The target is V-set and transmembrane domain-containing protein 5.

Target sequence: MGSPEDAQDKHMRWARGSAGQGVSLYIPQSAINATVEEDILLSVEYSCHGVPTIVWRYTSNWGVQKIVEWKPGTQANISQSHKDRVCTFDNGSIQLFSVGVRDSGYYVITVTESLGSSQFGTIVLHVSESTTEEIELQDVEC

Starting nanobody, numbered sequentially along the chain: QVQLQESGGGLVQPGGSLRLSCAASGTDGNIVRFGWYRQAPGKERELVASILLDGVARYAESVEGRFTISRDNVKNTLYLQMNSLKPEDTAMYYCRDEVFESWGQGTQVTVSS

Computed backbone of the complex, before any changes:
């Protein structure tokens, strides 16, 4: 309970697991607005004992999907739906490349340490189109 | 870990209504995506409705127009209003945290004369 983040950020949203002592997870920006074709960083920081397993999941009104699973320092297991569109970082962050409107939704990270303690956090992403006129002209000509 | 507890099931006549509740506890955050599922005897468990944190909902075709899913994010509670109940709606109803795949214990709904 007495981590420096807890003392400094009493009103900040920390995601918590059931145990609450093994894993700390910090999300500096939990709501992101973007436009299509941007590259977006889903930024987090964590601390825990040992090397955790990190999982990112995506959900919207159409379902839930695992994006990627890895242990920092090893090769990430990226789902087919996000192959070549995701880059992972040792601090638990991921970068999504060239987002579209269908990438809007909730991104949920889980950090699980080897003894089973875990924490989770959520980032909401809203992706809007650049201009409606340009898109409509392109669609009509195609 | 998140614990889910359903309530509000019971016996009702065809054409009647019931309201199911699912209370989530063991977490400080709201469930990002809730689902209601049902399982009739001898059948596979099936999705009935789901709802996101912002209230956007989807329904199985068999219940659309009759059932309404909703949530109270202050109480971290999920609801299913079931109207115009049919014998085919008889099942054990479960709530689920869709992201982490956690299940409640279920509540029985029986539609019979």

All structures and outcomes here are computed, not measured, and real binding may differ.

## Mutant 1: D28->W

The starting nanobody is the first reference. Its D28, in CDR1, only grazes target R16. Relative to the reference, D28->W is predicted to leave the association essentially unchanged. The pose shifts, W28 brushes target Q119, and binder R58 loses contact with target W62. The large ring finds little to bury itself against and is not kept.

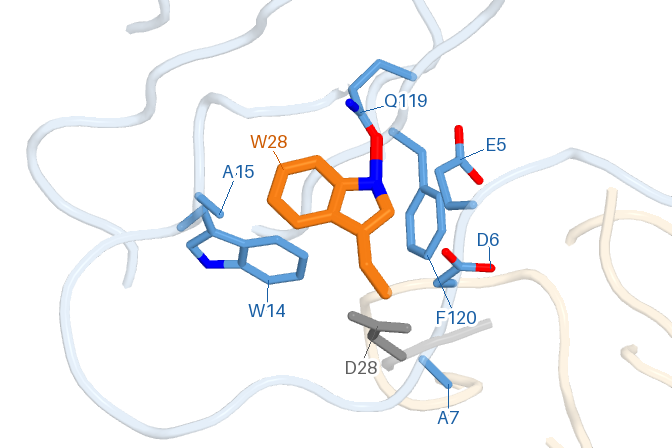
D28->W near target W14, Q119 and F120, with the old side chain gray, the new one orange and target residues blue. Throughout, dashed lines are the polar contacts of just the one model drawn; only those that persist from model to model count as bonds in the text.

## Mutant 2: L52->G

Binder L52, in CDR2, rests against target S60, N61 and Y106. Owing to L52->G, the modelled complex weakens sharply. No reliable pose emerges. Glycine has no side chain, so it probably leaves a gap where leucine bridged a target loop and strand. L52 stays.

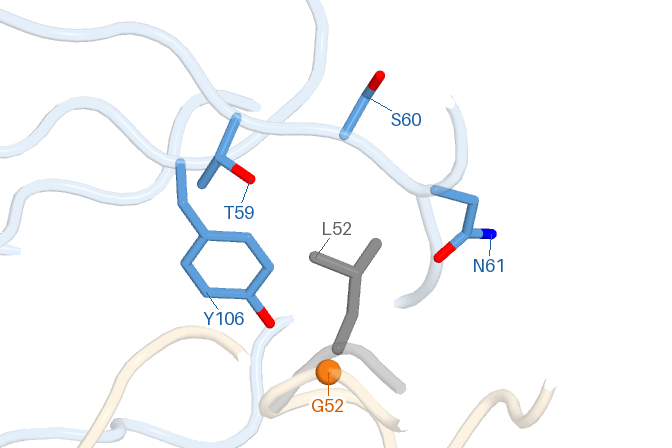
L52->G with target T59, S60, N61 and Y106.

## Mutant 3: E98->W and F100->N

In the binder's CDR3, E98 skims target V64, while F100 lies against target V108 and F120. Here E98->W with F100->N greatly lowers predicted binding. The mutant cannot be placed with confidence. A small amide is likely a poor substitute for a ring on this hydrophobic patch, but the added tryptophan could also be responsible. Neither is kept.

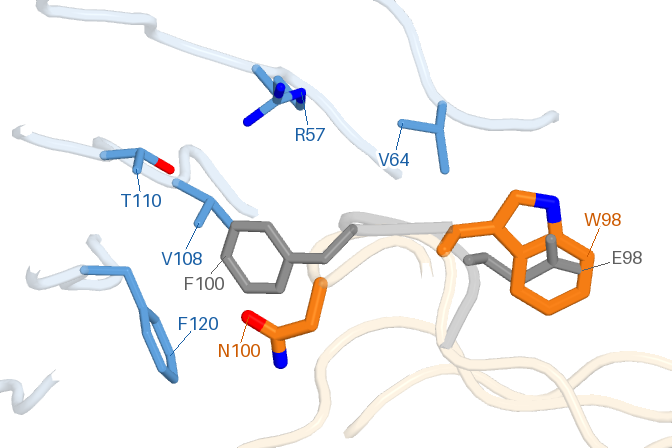
E98->W and F100->N laid onto the reference pose, near target V64, V108 and F120.

## Mutant 4: E98->I and V99->W

This mutant changes the lightly engaged binder E98 along with V99, which sits against target T59 and V108. Note on E98->I with V99->W: expected binding goes down steeply. The pose becomes uncertain. Tryptophan may be too large for valine's place, though both mutants that remove the E98 charge fare badly, so the cause is unresolved. The reference stands.

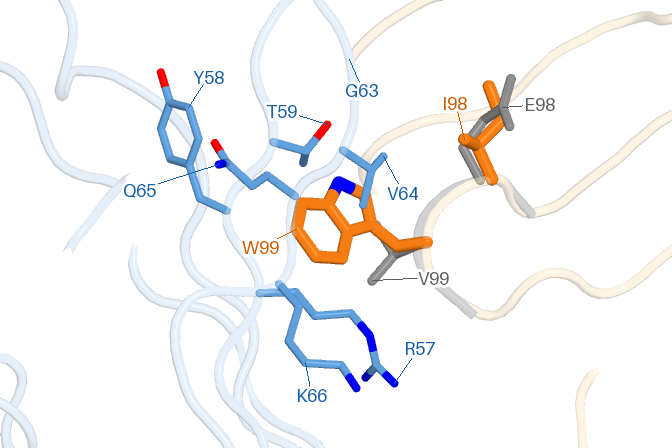
E98->I and V99->W laid onto the reference pose, near target R57, T59 and V64.

## Mutant 5: L52->F and L53->E

Binder L52 and L53 both lean on target Y106, and L52 also reaches target S60 and N61. Following L52->F and L53->E, the binder is predicted to hold the target less tightly. It has no dependable pose. A rigid ring may fit poorly at 52, or a carboxylate may be unwelcome against the tyrosine. Both leucines stay.

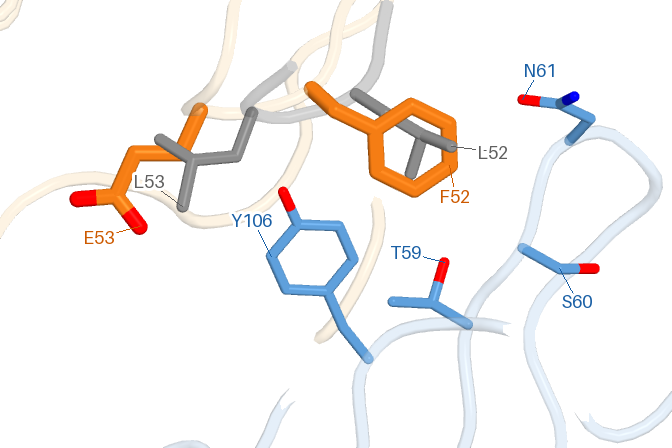
L52->F and L53->E with target S60, N61 and Y106.

## Mutant 6: L53->V and D54->T

Binder L53 touches target Y106, and the backbone of binder D54 hydrogen-bonds to that same tyrosine. Relative to the reference, L53->V with D54->T greatly weakens the predicted association. No convincing pose is found. Both new side chains branch close to the backbone, which might distort CDR2, and valine has less reach than leucine. The pair is dropped.

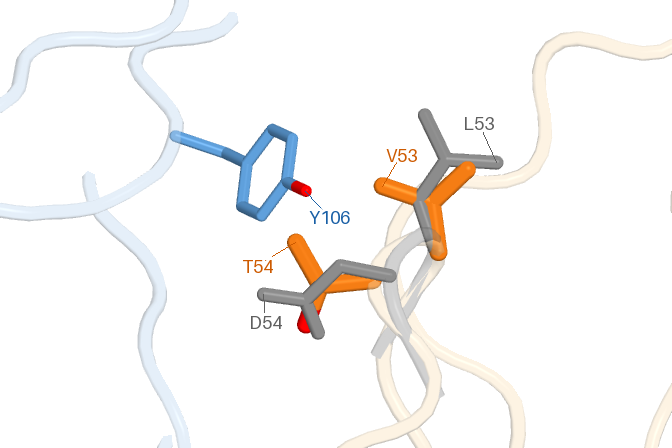
L53->V and D54->T laid onto the reference pose, beside target Y106.

## Mutant 7: T27->Q and V56->R

Binder T27, in CDR1, just reaches target F120, and V56, in CDR2, rests on target N61. Owing to T27->Q and V56->R, the modelled complex strengthens. Q27 now lies against F120, and R56 keeps the N61 contact. Glutamine's extra length plausibly covers more of the ring, while arginine may suit the polar loop, but their contributions cannot be separated. This mutant becomes the reference.

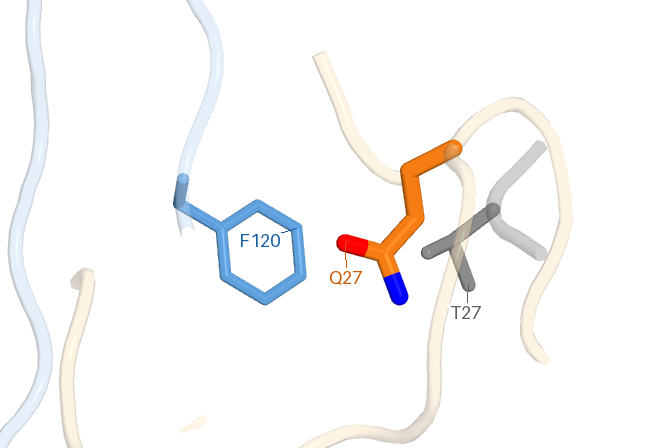
T27->Q beside target F120.

## Mutant 8: R58->K

Binder R58, in CDR2, lies along target N61 and W62. Here R58->K keeps predicted binding about steady. K58 only brushes N61 and no longer reaches W62. Arginine's flat tip often pairs well with tryptophan, yet this contact seems to contribute little. With nothing gained, R58 stays.

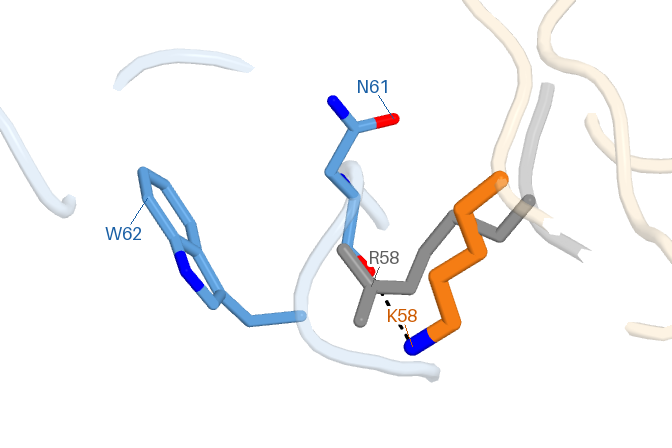
R58->K with target N61 and W62.

## Mutant 9: D28->Y

In the current reference, binder D28 makes a glancing contact with target S18. Note on D28->Y: expected binding goes down sharply. The mutant has no trustworthy pose. The contacts do not explain this, and size alone is an unlikely cause, since the larger tryptophan was tolerated in the starting design. D28 stays.

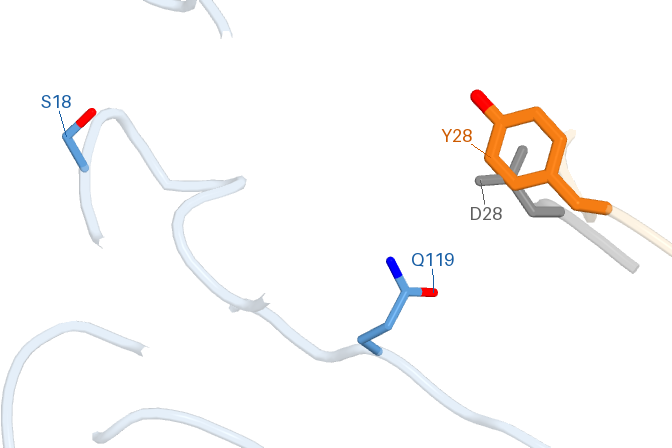
D28->Y near target S18 and Q119.

## Mutant 10: D28->W and R33->Q

Binder D28 grazes target S18. Binder R33, also in CDR1, hydrogen-bonds to the backbone of target S60 and N61 and rests on G63. Following D28->W and R33->Q, the binder is expected to bind less tightly.

W28 has no consistent target contact, and Q33 trades the arginine's contacts for a hydrogen bond to target T59. Binder V32 gains contact with T59, while binder R58 leaves target N61. Because D28->W was neutral earlier, a poor fit of glutamine at 33 is the likelier cause, although the reference has since changed. Neither is kept.

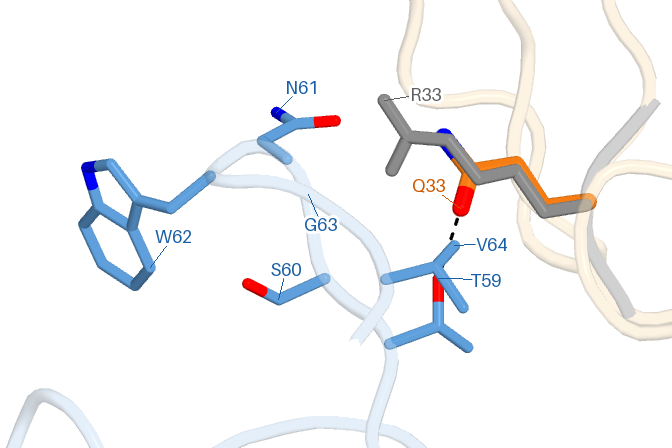
R33->Q beside target T59, S60, N61 and G63.

## Mutant 11: D28->Q

This replacement removes the charge of binder D28, which has only its faint contact with target S18. Relative to the reference, D28->Q does not appreciably alter the predicted association. Q28 skims target Q119 and F120, and binder V99 picks up target R57. Position 28 appears too peripheral to add much, and the reference stands.

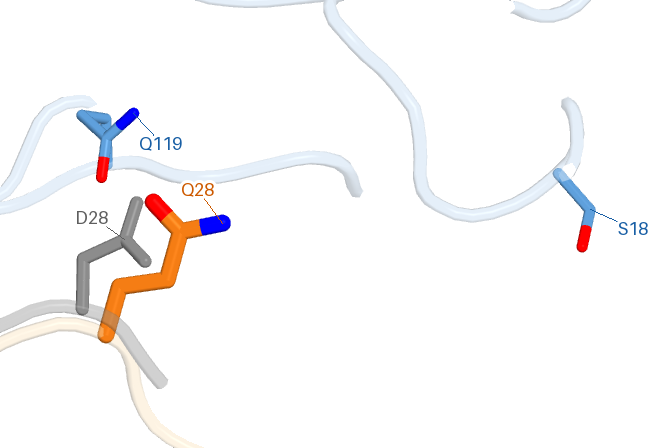
D28->Q near target S18 and Q119.

## Mutant 12: R58->L and F100->I

Binder R58 contacts target N61 and W62, and binder F100 covers target V108 and F120. Owing to R58->L and F100->I, the modelled complex weakens.

L58 hardly reaches N61, and I100 retains only F120. Binder Q27, R33 and L52 lose their contacts with target F120, G63 and N61, respectively. New hydrogen bonds, from binder R56 to target N61 and from the binder V99 backbone to target R57, do not compensate. Since lysine at 58 gave up similar contacts harmlessly, losing the ring at 100 may matter more, though this is not tested alone. Both replacements are dropped.

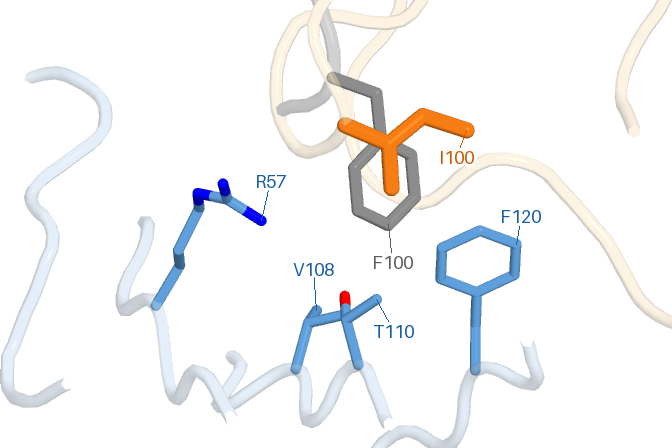
F100->I with target R57, V108, T110 and F120.

## Mutant 13: G29->Q and F34->W

In the binder's CDR1, G29 barely meets target F120, and F34 has no stable target contact. Here G29->Q with F34->W greatly raises predicted binding.

Q29 lies against F120 and hydrogen-bonds to its backbone, and binder R33 gains contact with target T59. Glutamine suits such a site because its methylene groups can rest on a ring while its amide bonds to the main chain. W34 makes no lasting target contact but might support the loop from within, so the gain belongs to the pair. This mutant becomes the reference.

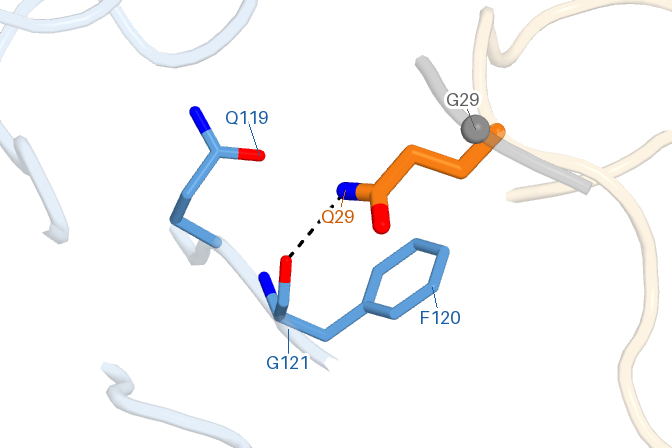
G29->Q with target Q119, F120 and G121.

## Mutant 14: L53->F

Binder L53 rests on target Y106. Note on L53->F: expected binding goes down. F53 still touches Y106, so the contacts alone do not account for the loss. Leucine's shape may simply fit better, as pairing two aromatic rings helps only when their geometry allows it. L53 stays.

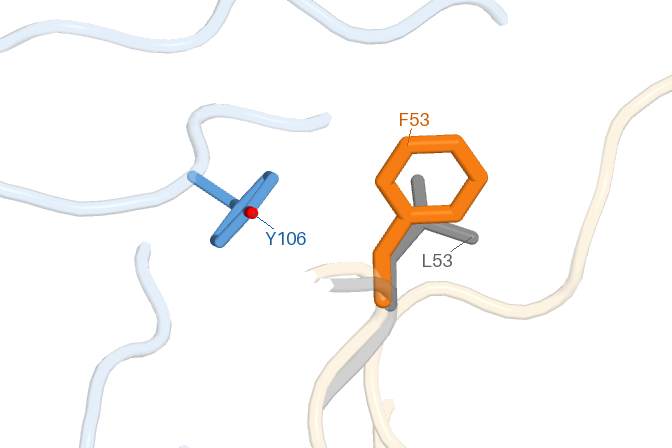
L53->F beside target Y106.

## Mutant 15: R33->L

Binder R33 lies against target T59 and G63 and hydrogen-bonds to the backbone of target S60 and N61. Following R33->L, the binder is predicted to bind much more tightly.

L33 keeps the T59 and G63 contacts without those hydrogen bonds. Binder V32 trades target T122 for T59, binder R56 settles against target N61, and binder D54 loses its hydrogen bonds to target Y106. Burying a polar group costs its interactions with water, so this spot probably prefers a compact nonpolar side chain. That would also fit the weaker mutant carrying Q33. L33 is carried into the reference.

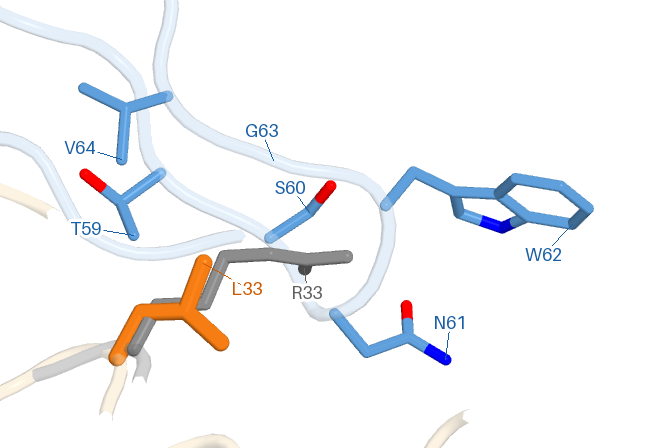
R33->L with target T59, S60, N61 and G63.

## Mutant 16: L52->R and L53->E

Binder L52 now touches target T59, S60, N61 and Y106, and binder L53 also rests on Y106. Relative to the reference, L52->R with L53->E greatly weakens the predicted association. No credible pose remains. Two charges probably suit this surface poorly where two leucines covered it, though their separate effects are unknown. Neither is kept.

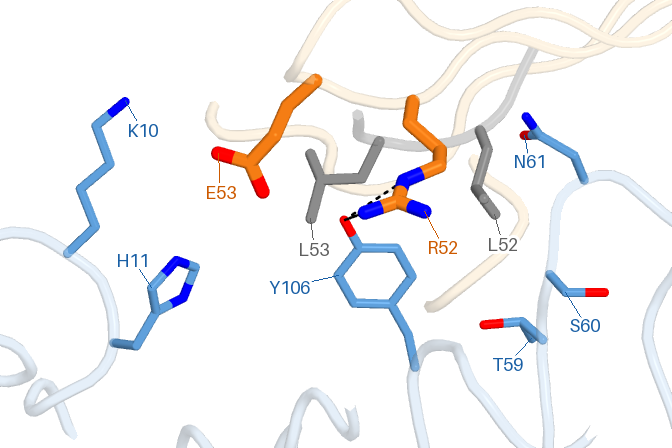
L52->R and L53->E with target T59, S60, N61 and Y106.

## The resulting design

The best design overall is mutant 15, which carries T27->Q, G29->Q, R33->L, F34->W and V56->R. Its modelled interface is confident, and it is predicted to bind far better than the starting nanobody.

Final sequence: QVQLQESGGGLVQPGGSLRLSCAASGQDQNIVLWGWYRQAPGKERELVASILLDGRARYAESVEGRFTISRDNVKNTLYLQMNSLKPEDTAMYYCRDEVFESWGQGTQVTVSS

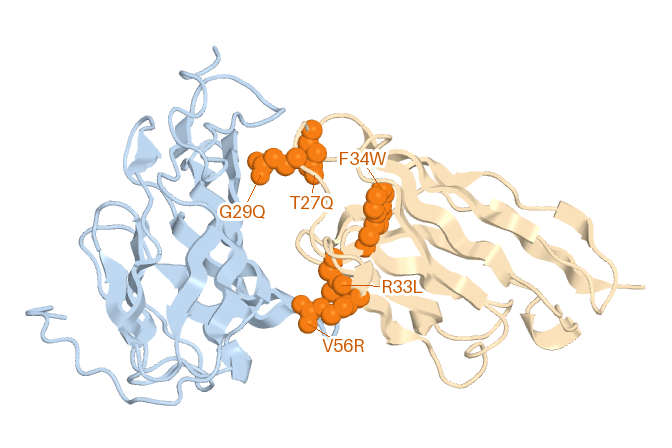
The final complex, with the target pale blue, the binder pale orange and the side chains that differ from the start as orange spheres.

## What this target wants

The predictions favor nonpolar side chains of moderate size over target T59, Y106 and V108. Binder V32, L33, L52, L53 and V99 cover this surface. The clearest single gain comes from leucine at 33, even at the cost of hydrogen bonds, and every mutant that alters L52 or L53 fares worse.

Around target F120, the predictions favor keeping binder F100 and adding glutamines at 27 and 29. Those glutamines arrive together with R56 and W34, respectively, so they are best retained with their partners. At the target's N61 and W62 loop, arginines at binder 56 and 58 fit, and lysine serves about as well at 58.

The predictions argue against glycine at binder 52, phenylalanine at 53, tyrosine at 28 and charges in place of the CDR2 leucines. They also counsel caution with D54 and with E98 to F100, where every paired replacement weakens the modelled complex.